Scientist: The target is the PaaI family thioesterase from Weissella ceti, and these are the two sequences.

Target: MTVSKFFHLNAEILTAELVTVTLPITAQTKQPYGVVHGGINALIAEEAASLGANEALKAADRTDVVAVGVDIQTHHLAAVSQGVLEGRATPIHIGGRIQTWKVSIREMITDTPTAFSTVTLTTMPLPK

Starting binder, a nanobody, with each chain numbered sequentially: EVQLVESGGGLVQAGGSLRLSCVASGITISNKPNAWYRQPPGNERDWVATIKNGKPYYADSVKGRFTVSRDNAKNTLYLQMNSLEPEDTATYYCWDKKNKIWGQGTLVTVSS

Here is the predicted structure of the unmutated complex.
């Protein structure tokens, strides 16, 4: 069971210029006080940025490597307790070895912003 | 002048089914209901289901039991509710996000 399967993360748009990922809010996403755990925002940001970074590598014919996260900063905004979270990732910088992506996260039923993140990724050789 | 009208509520035994309808009435070419919410007695209004960009989304508590759909020709949003449980007892409301309007609500009571 992967993290993506456990939380039902789905990529709705998947390109080198834009990734959107949805994550339904369930009991498993909540902290003890009944709102979404802030770490779920970071999880969405990491997933969306990693997918986008790999799309950028494919677009550059870099099929021998995979993007891996180096750093993530997440600024938490409104707390939410129901609905569907959506992360929208776009590139800030696509370099040869380092990529930086920004991710805006919202509860998409009400359009309530829940976080903003930056994600830095590097490349790693594909595992054998 | 623009209203959302829910119908199809009533009393049903646990395990039963109901189908709710929400019709936009009045002068509303652009008015499209897109979501269902429910308010259990003495509680806040909870999100149930939404159609966005043609794709359905569900609250965890109803996933697999409820199906949301839309008939664009009739400007009607539906909620098919199967395997009903007593905790599904609530007033059900439809919502139009664009116009920020609620329907009047239809009461669903699920007896044990």
């Amino acid at each position: 069971m992967t993290v993506s399967k456990f939380f039902h993360l789905n990529a709705e748009i998947l390109t080198a210029e834009l990734v959107t990922v949805t994550l339904p809010i369930t009991a498993q996403t909540k902290q003890p006080y009944g709102v979404v755990h802030g770490g779920i925002n970071a999880l969405i940001a990491e997933e969306a940025a990693s997918l986008g970074a790999n799309e950028a590598l494919k677009a550059a014919d870099r099929t021998d490597v995979v993007a891996v996260g180096v750093d993530i900063q997440t600024h938490h905004l409104a707390a939410v307790s129901q609905g569907v979270l959506e992360g929208r990732a776009t590139p800030i910088h696509i370099g040869g070895r380092i990529q930086t992506w920004k991710v805006s996260i919202r509860e998409m039923i009400t359009d309530t912003p829940t976080a903003f993140s930056t994600v830095t990724l590097t490349t790693m050789p594909l595992p054998k | 002048e623009v209203q959302l009208v829910e119908s199809g509520g009533g009393l049903v035994q646990a395990g039963g089914s109901l189908r709710l309808s929400c019709v936009a009435s009045g002068i509303t070419i652009s008015n499209k209901p897109n979501a269902w919410y429910r308010q259990p007695p003495g509680n806040e209004r909870d999100w149930v289901a939404t159609i966005k960009n043609g794709k359905p989304y569900y609250a965890d508590s109803v996933k697999g039991r409820f199906t949301v759909s839309r008939d664009n020709a009739k400007n009607t949003l539906y909620l098919q509710m199967n395997s009903l449980e007593p905790e599904d007892t609530a007033t059900y409301y439809c919502w139009d996000k664009k116009n920020k309007i609620w329907g009047q609500g239809t009461l669903v009571t699920v007896s044990s």

Colleague: Every structure and every verdict here is computed; "better" and "worse" reflect predicted interface scores, not measured affinities.

Scientist: The first round makes one mutation, K52N, in CDR2. Is its effect on affinity positive, negative or null?

Colleague: Positive, by prediction. K52 packs on the target's M108 and its side chain hydrogen-bonds to that residue's backbone, but it also sits close to the target's R106, another positive charge. N52 keeps the M108 packing and gives up both the hydrogen bond and the charge clash. Nearby, P33 gains packing on M108 and I109, and A35 on I109, while W47 loses I109. Relief from like-charge repulsion is a likely reason. N52 joins the current lead.

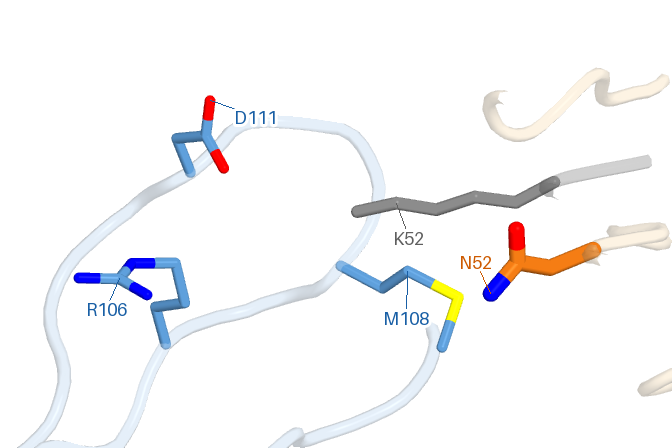
K52N, with the old side chain in gray, the new one in orange and the target's R106, M108 and D111 in blue. Each close-up shows one of several predicted models, with close polar atoms joined by dashes; the text counts only contacts that most of the models share.

Scientist: The next round changes three CDR2 positions together: T50I, K55Y and Y57W. What is the binding consequence?

Colleague: Strongly reduced binding, according to the model. In the current lead, T50 packs on the target's I109, K55 forms a salt bridge with the target's E12, and Y57 hydrogen-bonds to E12 while packing on T22, V84 and M108. With the three mutations, the model can't place the binder reliably, so no new contacts can be trusted. Y55 has no positive charge to offer E12, which may contribute, but the round can't separate the three. The lead stays as it was.

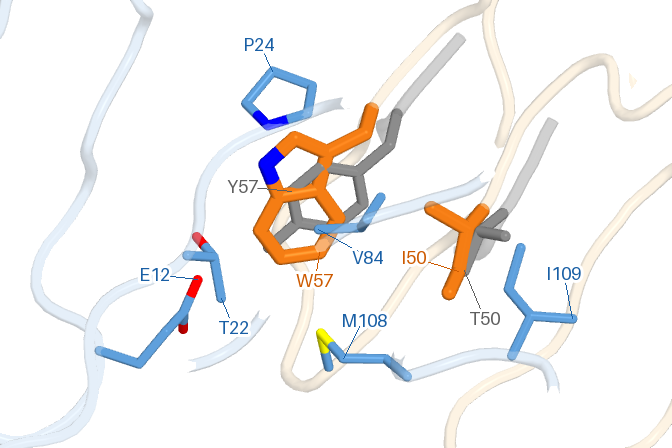
T50I and Y57W, with the target's E12, T22, P24, V84, M108 and I109.

Scientist: Now T50P with Y57F, again in CDR2. Is binding diminished?

Colleague: Yes, and by a wide margin in the predictions. The starting contacts are the same: T50 against the target's I109, and Y57 bonded to E12 and packed on T22, V84 and M108. The variant yields no dependable placement. F57 keeps an aromatic ring but has no hydroxyl, so its side chain can't hydrogen-bond to E12. Whether that matters more than the proline at 50 is something this pair can't tell us. Neither mutation is kept.

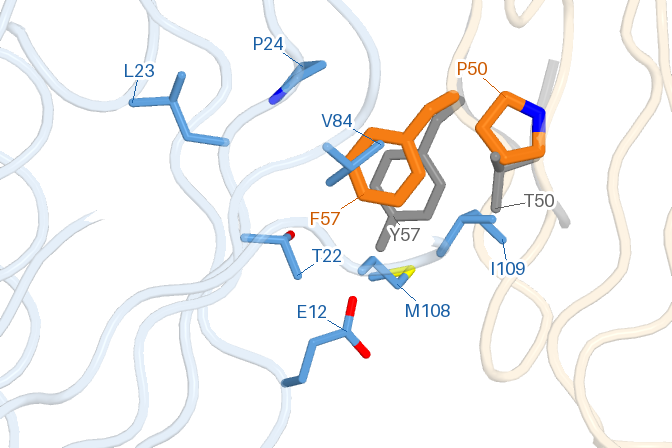
T50P and Y57F, laid onto the earlier design's pose, with the target's E12, T22, L23, P24, V84, M108 and I109.

Scientist: The following round pairs P33E in CDR1 with T50V in CDR2. Positive, negative or null for affinity?

Colleague: Negative, and heavily so, as modelled. P33 packs on the target's M108 and I109, and T50 on I109 as well. Once both change, the predicted complex is too uncertain to read. A charged glutamate is probably a poor partner for two hydrophobic side chains, though V50 changed at the same time and may share the blame. The lead is unchanged.

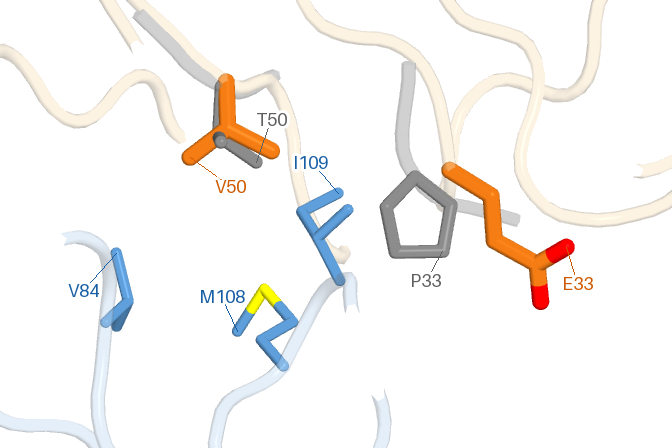
P33E and T50V, laid onto the earlier design's pose, with the target's V84, M108 and I109.

Scientist: Next come P33W in CDR1 and K55N and Y57N in CDR2. How would you summarise the consequence for binding?

Colleague: Much weaker binding, on the computed ranking. This time the model shows the binder in a different pose. W33 leaves M108 and I109, and instead hydrogen-bonds to the target's E12 and packs on E12 and V84. N55 makes no lasting contact, and N57 only grazes the target's H8 and N10. Asparagine is neutral, so the salt bridge from 55 to E12 is gone, a plausible part of the loss. The three mutations can't be ranked against each other, and none is carried forward.

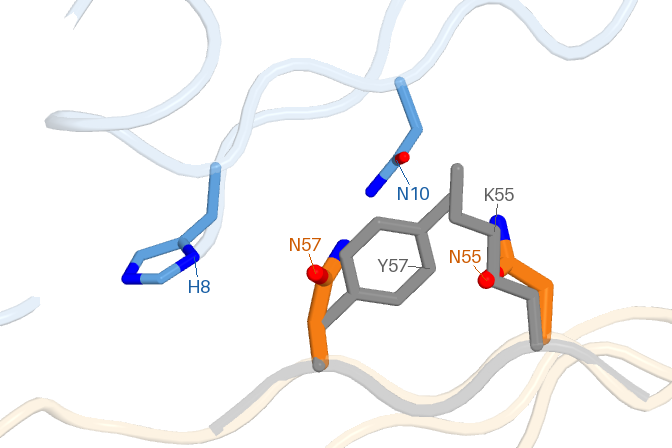
K55N and Y57N, with the old binder laid onto the new pose, and the target's H8 and N10.

Scientist: P33Y in CDR1 and T50G in CDR2 are up next. Does this pair diminish binding?

Colleague: Yes, by a large amount in the predictions. Both original residues touch the target's I109, and P33 also covers M108. The variant's placement is too unsure to say what Y33 touches. Glycine has no side chain with which to replace threonine's packing on I109, which may hurt, but Y33 could be responsible too. The lead holds.

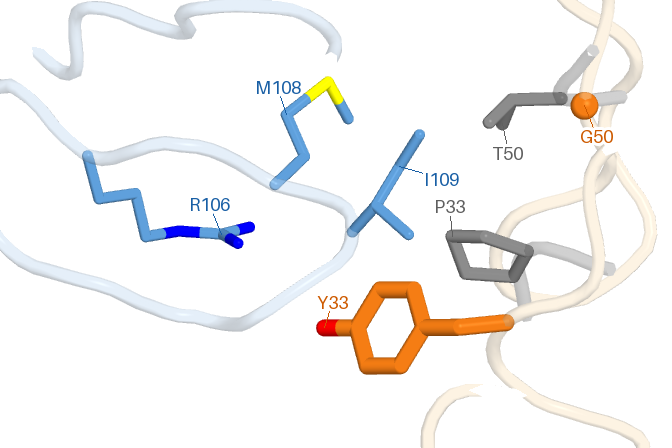
P33Y and T50G, with the target's R106, M108 and I109.

Scientist: Another triple: P33N in CDR1, with T50Q and Y57K in CDR2. What is the effect on affinity?

Colleague: Negative again, and large, as computed. The residues replaced are the ones that pack on the target's M108 and I109 from 33, on I109 from 50, and on T22, V84 and M108 from 57. No believable arrangement emerges for the new side chains. Swapping proline for a polar residue and tyrosine for a charged one probably suits these largely hydrophobic neighbours badly. The separate shares remain unknown, and all three mutations are dropped.

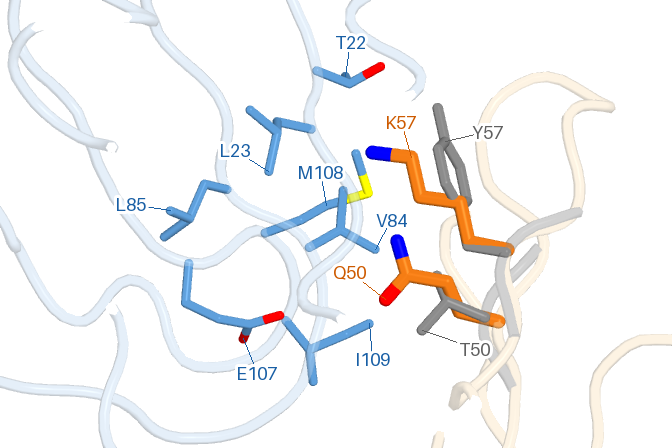
T50Q and Y57K, laid onto the earlier design's pose, with the target's T22, L23, V84, L85, E107, M108 and I109.

Scientist: Then G54R and Y57W, both in CDR2. What happens to binding?

Colleague: Enhanced binding, the model predicts. W57 gives up the hydrogen bond to the target's E12 but still packs on T22, V84 and M108, and adds P24. R54 makes no steady contact, just like G54 before it. N52 loses its packing on M108. The larger aromatic surface of tryptophan is a reasonable explanation, but R54 arrived in the same round, so the credit isn't settled. Both mutations enter the current lead.

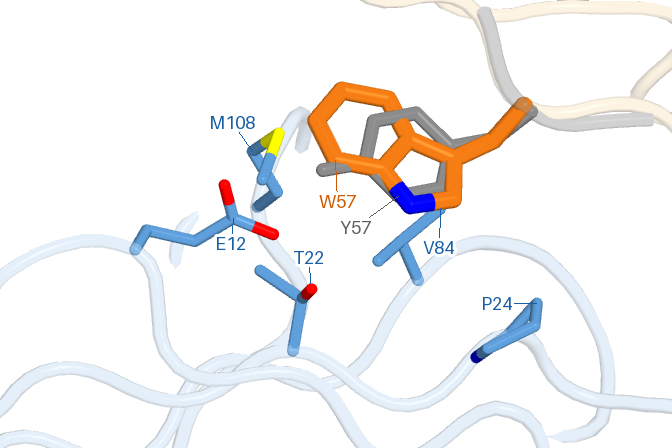
Y57W, with the target's E12, T22, P24, V84 and M108.

Scientist: On that lead, the next round makes P33L in CDR1 and N53H and K55R in CDR2. Is binding diminished?

Colleague: No; it is enhanced, by prediction. L33 packs on the target's M108 and I109, just as P33 did. H53 has no steady contact, and neither had N53. R55 keeps the salt bridge with the target's E12 and adds a hydrogen bond to T22. Elsewhere, W47 regains I109, while A35 and W95 lose it and W57 loses P24. Arginine preserves the positive charge that faces E12, which may well help, though the round doesn't isolate it. All three mutations are carried forward.

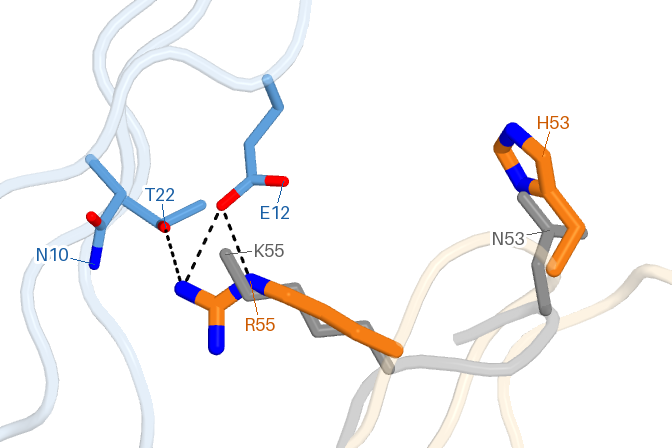
N53H and K55R, with the target's N10, E12 and T22.

Scientist: Three aromatic swaps follow: L33F in CDR1, W57Y in CDR2 and W95F in CDR3. Positive, negative or null?

Colleague: Negative, with a large predicted drop. F33 holds the same M108 and I109 contacts as L33, and F95 packs on the target's I109, which W95 only brushes. Y57 hydrogen-bonds to the target's E12 and T22 and packs on T22 and P24, but W57's packing on V84 and M108 disappears. T50 also loses I109, and R55 loses its hydrogen bond to T22. K63 gains one to the target's H8. Tyrosine's smaller ring may cover less of the surface, but three changes came together. The lead stays put.

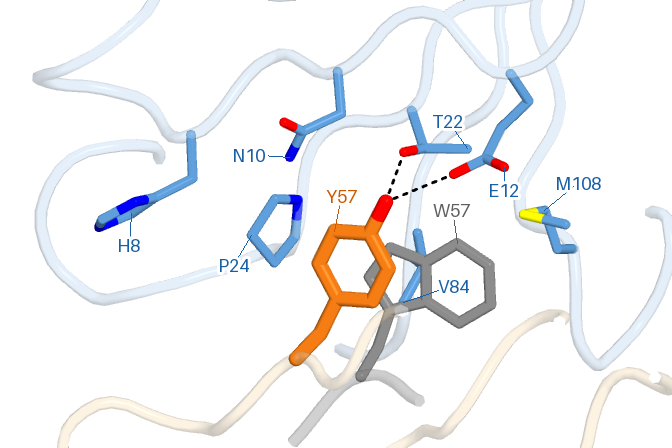
W57Y, with the target's H8, N10, E12, T22, P24, V84 and M108.

Scientist: Now two CDR1 mutations, L33H and A35S. What is the consequence for binding?

Colleague: Reduced binding, and far reduced in the computed ranking. H33 merely skims the target's M108 and no longer reaches I109, whereas L33 packs on both. S35 has the same faint touch on I109 as A35. Histidine is more polar than leucine, so it probably suits this hydrophobic pair less well. The contacts point to 33, but the round doesn't prove it. Neither mutation is retained.

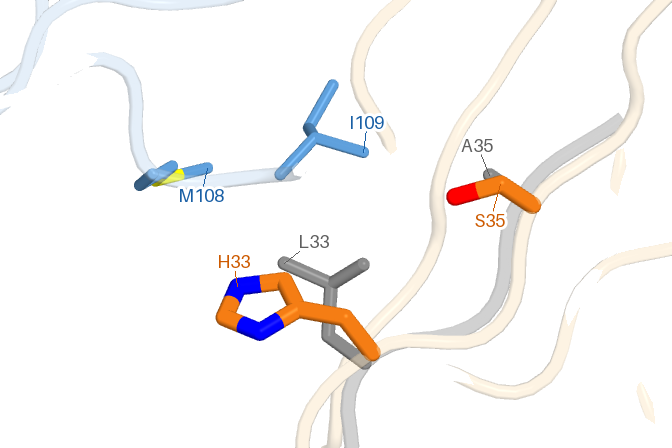
L33H and A35S, with the target's M108 and I109.

Scientist: A single mutation next, A35I, also in CDR1. Does it diminish binding?

Colleague: Yes, the model expects weaker binding, though the drop is not among the large ones. I35 does pack properly on the target's I109, which A35 scarcely meets. Meanwhile, K97 loses its packing on I109, and R55 trades its hydrogen bond to the target's T22 for packing on N10. The bulkier side chain may gain its contact at its neighbours' expense. A35 remains in the lead.

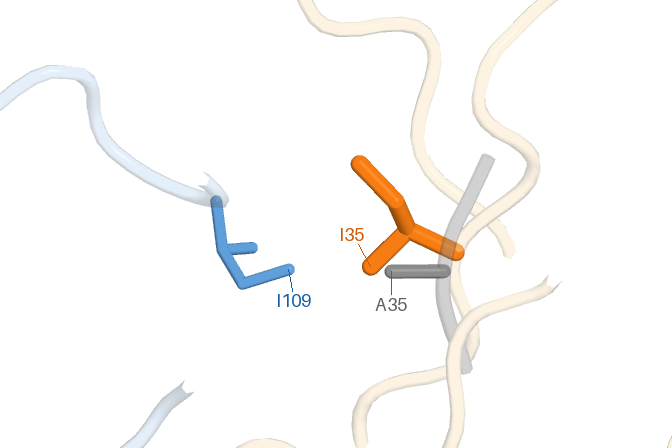
A35I, with the target's I109.

Scientist: Back to CDR2 for N52D alone. What is the effect on affinity?

Colleague: Negative, a plain predicted loss. Both N52 and D52 touch the target's M108 only lightly, and no other contact is seen to change. The contacts therefore don't explain the result. Asparagine stays at 52.

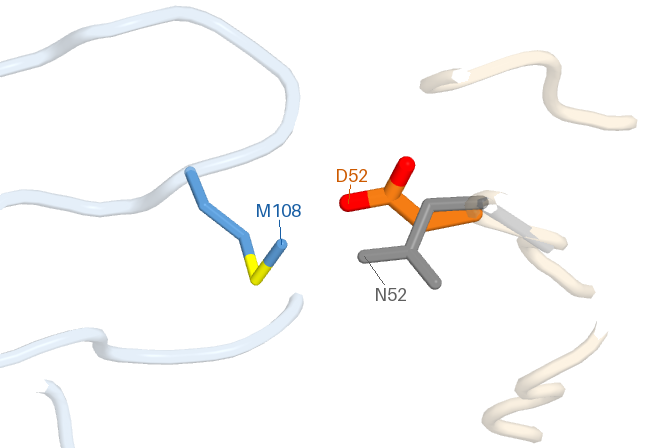
N52D, with the target's M108.

Scientist: The next round takes N31G in CDR1 together with R54S and W57Y in CDR2. How does binding fare?

Colleague: Far worse, by prediction. In the current lead, R54's side chain hydrogen-bonds to the backbone of the target's E12 and packs on that residue; S54 does neither. Y57 hydrogen-bonds to E12 and T22 and still packs on T22 and V84, but loses M108. Position 31 has no steady contact before or after. R55 loses its hydrogen bond to T22 while packing on N10 and E12, and N52 gains M108. Serine is probably too short to replace arginine here, but W57Y may contribute as well. The lead is untouched.

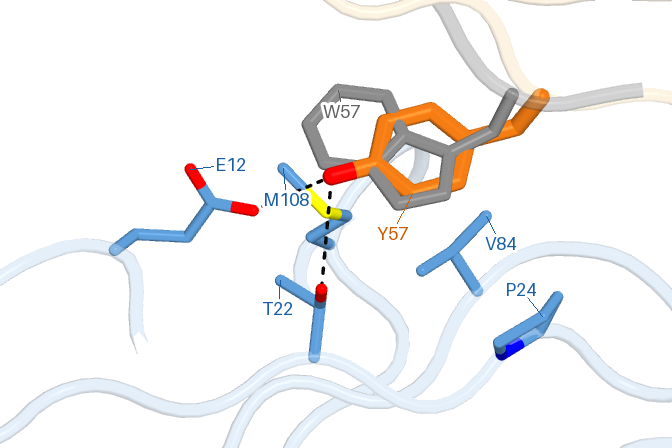
W57Y, with the target's E12, T22, P24, V84 and M108.

Scientist: W57V by itself, then. Is binding diminished?

Colleague: Yes, greatly, in the model's estimate. W57 hydrogen-bonds to the target's T22 and packs on T22, V84 and M108. V57 keeps V84 and picks up P24, but loses everything else. With no other mutation, the loss belongs to this one. Valine is small and its side chain can't hydrogen-bond, which likely accounts for much of it. Tryptophan stays.

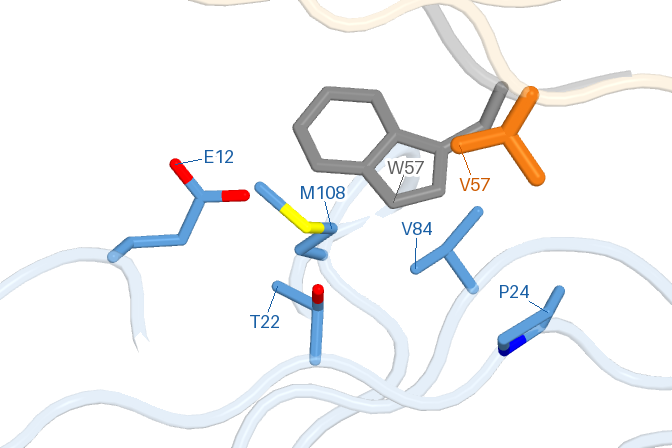
W57V, with the target's E12, T22, P24, V84 and M108.

Scientist: Now T50E with W57L, both in CDR2. Positive, negative or null?

Colleague: Negative, and severe, as predicted. T50 packs on the target's I109, and W57 has the T22, V84 and M108 contacts just described. With both replaced, the model reaches no convincing arrangement. A charge facing I109 and the loss of an aromatic ring at 57 both look unfavourable, but their effects can't be divided. Neither is adopted.

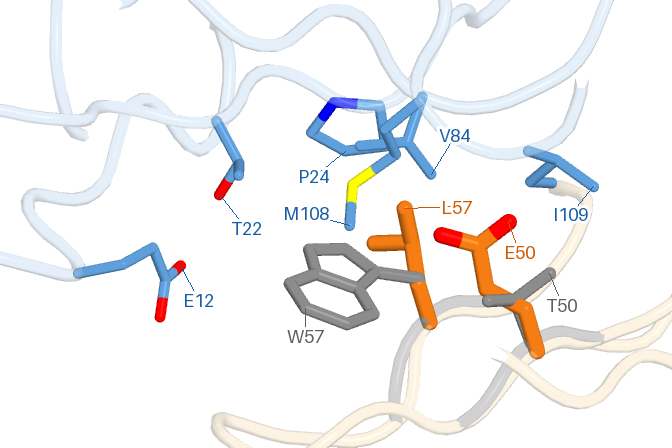
T50E and W57L, laid onto the earlier design's pose, with the target's E12, T22, P24, V84, M108 and I109.

Scientist: And L33F in CDR1 with R54W in CDR2. What is the binding consequence?

Colleague: Reduced binding, a plain predicted loss rather than a large one. F33 packs on the target's M108 and I109 as L33 does. W54 spreads over the target's E12, I13, T20 and T22, but R54's hydrogen bond to the backbone of E12 is lost, and so is R55's to T22. The added packing may not repay those polar contacts. The lead survives.

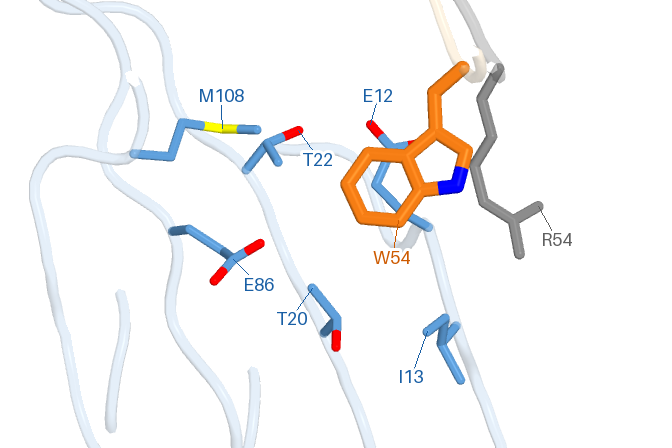
R54W, with the target's E12, I13, T20, T22, E86 and M108.

Scientist: So which design ends up best overall?

Colleague: The one carrying K52N, G54R, Y57W, P33L, N53H and K55R. It is predicted to be far better than the starting binder, with a confidently modelled interface.

Final design: EVQLVESGGGLVQAGGSLRLSCVASGITISNKLNAWYRQPPGNERDWVATINHRRPWYADSVKGRFTVSRDNAKNTLYLQMNSLEPEDTATYYCWDKKNKIWGQGTLVTVSS

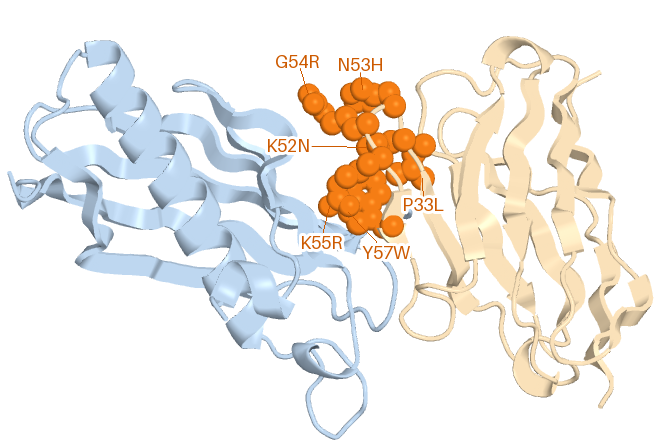
The whole final complex, with the target in pale blue, the binder in pale orange and the side chains that differ from the start as orange spheres.

Scientist: What does this target want from a binder, then?

Colleague: The predictions favor a large aromatic at 57, over the target's T22, V84 and M108. Tryptophan does best, and valine alone is costly; the other replacements came in company. At 55 they favor a positive charge facing E12, with arginine in the best design. R54 adds a hydrogen bond to E12's backbone, and neither serine nor tryptophan improves on it, though both were tried alongside other changes.

Position 33 needs a hydrophobic side chain against M108 and I109. Leucine serves well, phenylalanine keeps the contacts without a predicted gain, and polar or charged residues are best avoided. Keep T50 on I109: every replacement tried there fared badly, though always with a partner mutation. Keep 35 small, and 52 neutral, since lysine and aspartate both rank below asparagine.

The unmutated supports matter to the model too. W47 hydrogen-bonds through its backbone to the target's Q82 and packs around it, D60 bonds to the backbone of A27, and K97 pairs with D111 despite having R106 nearby.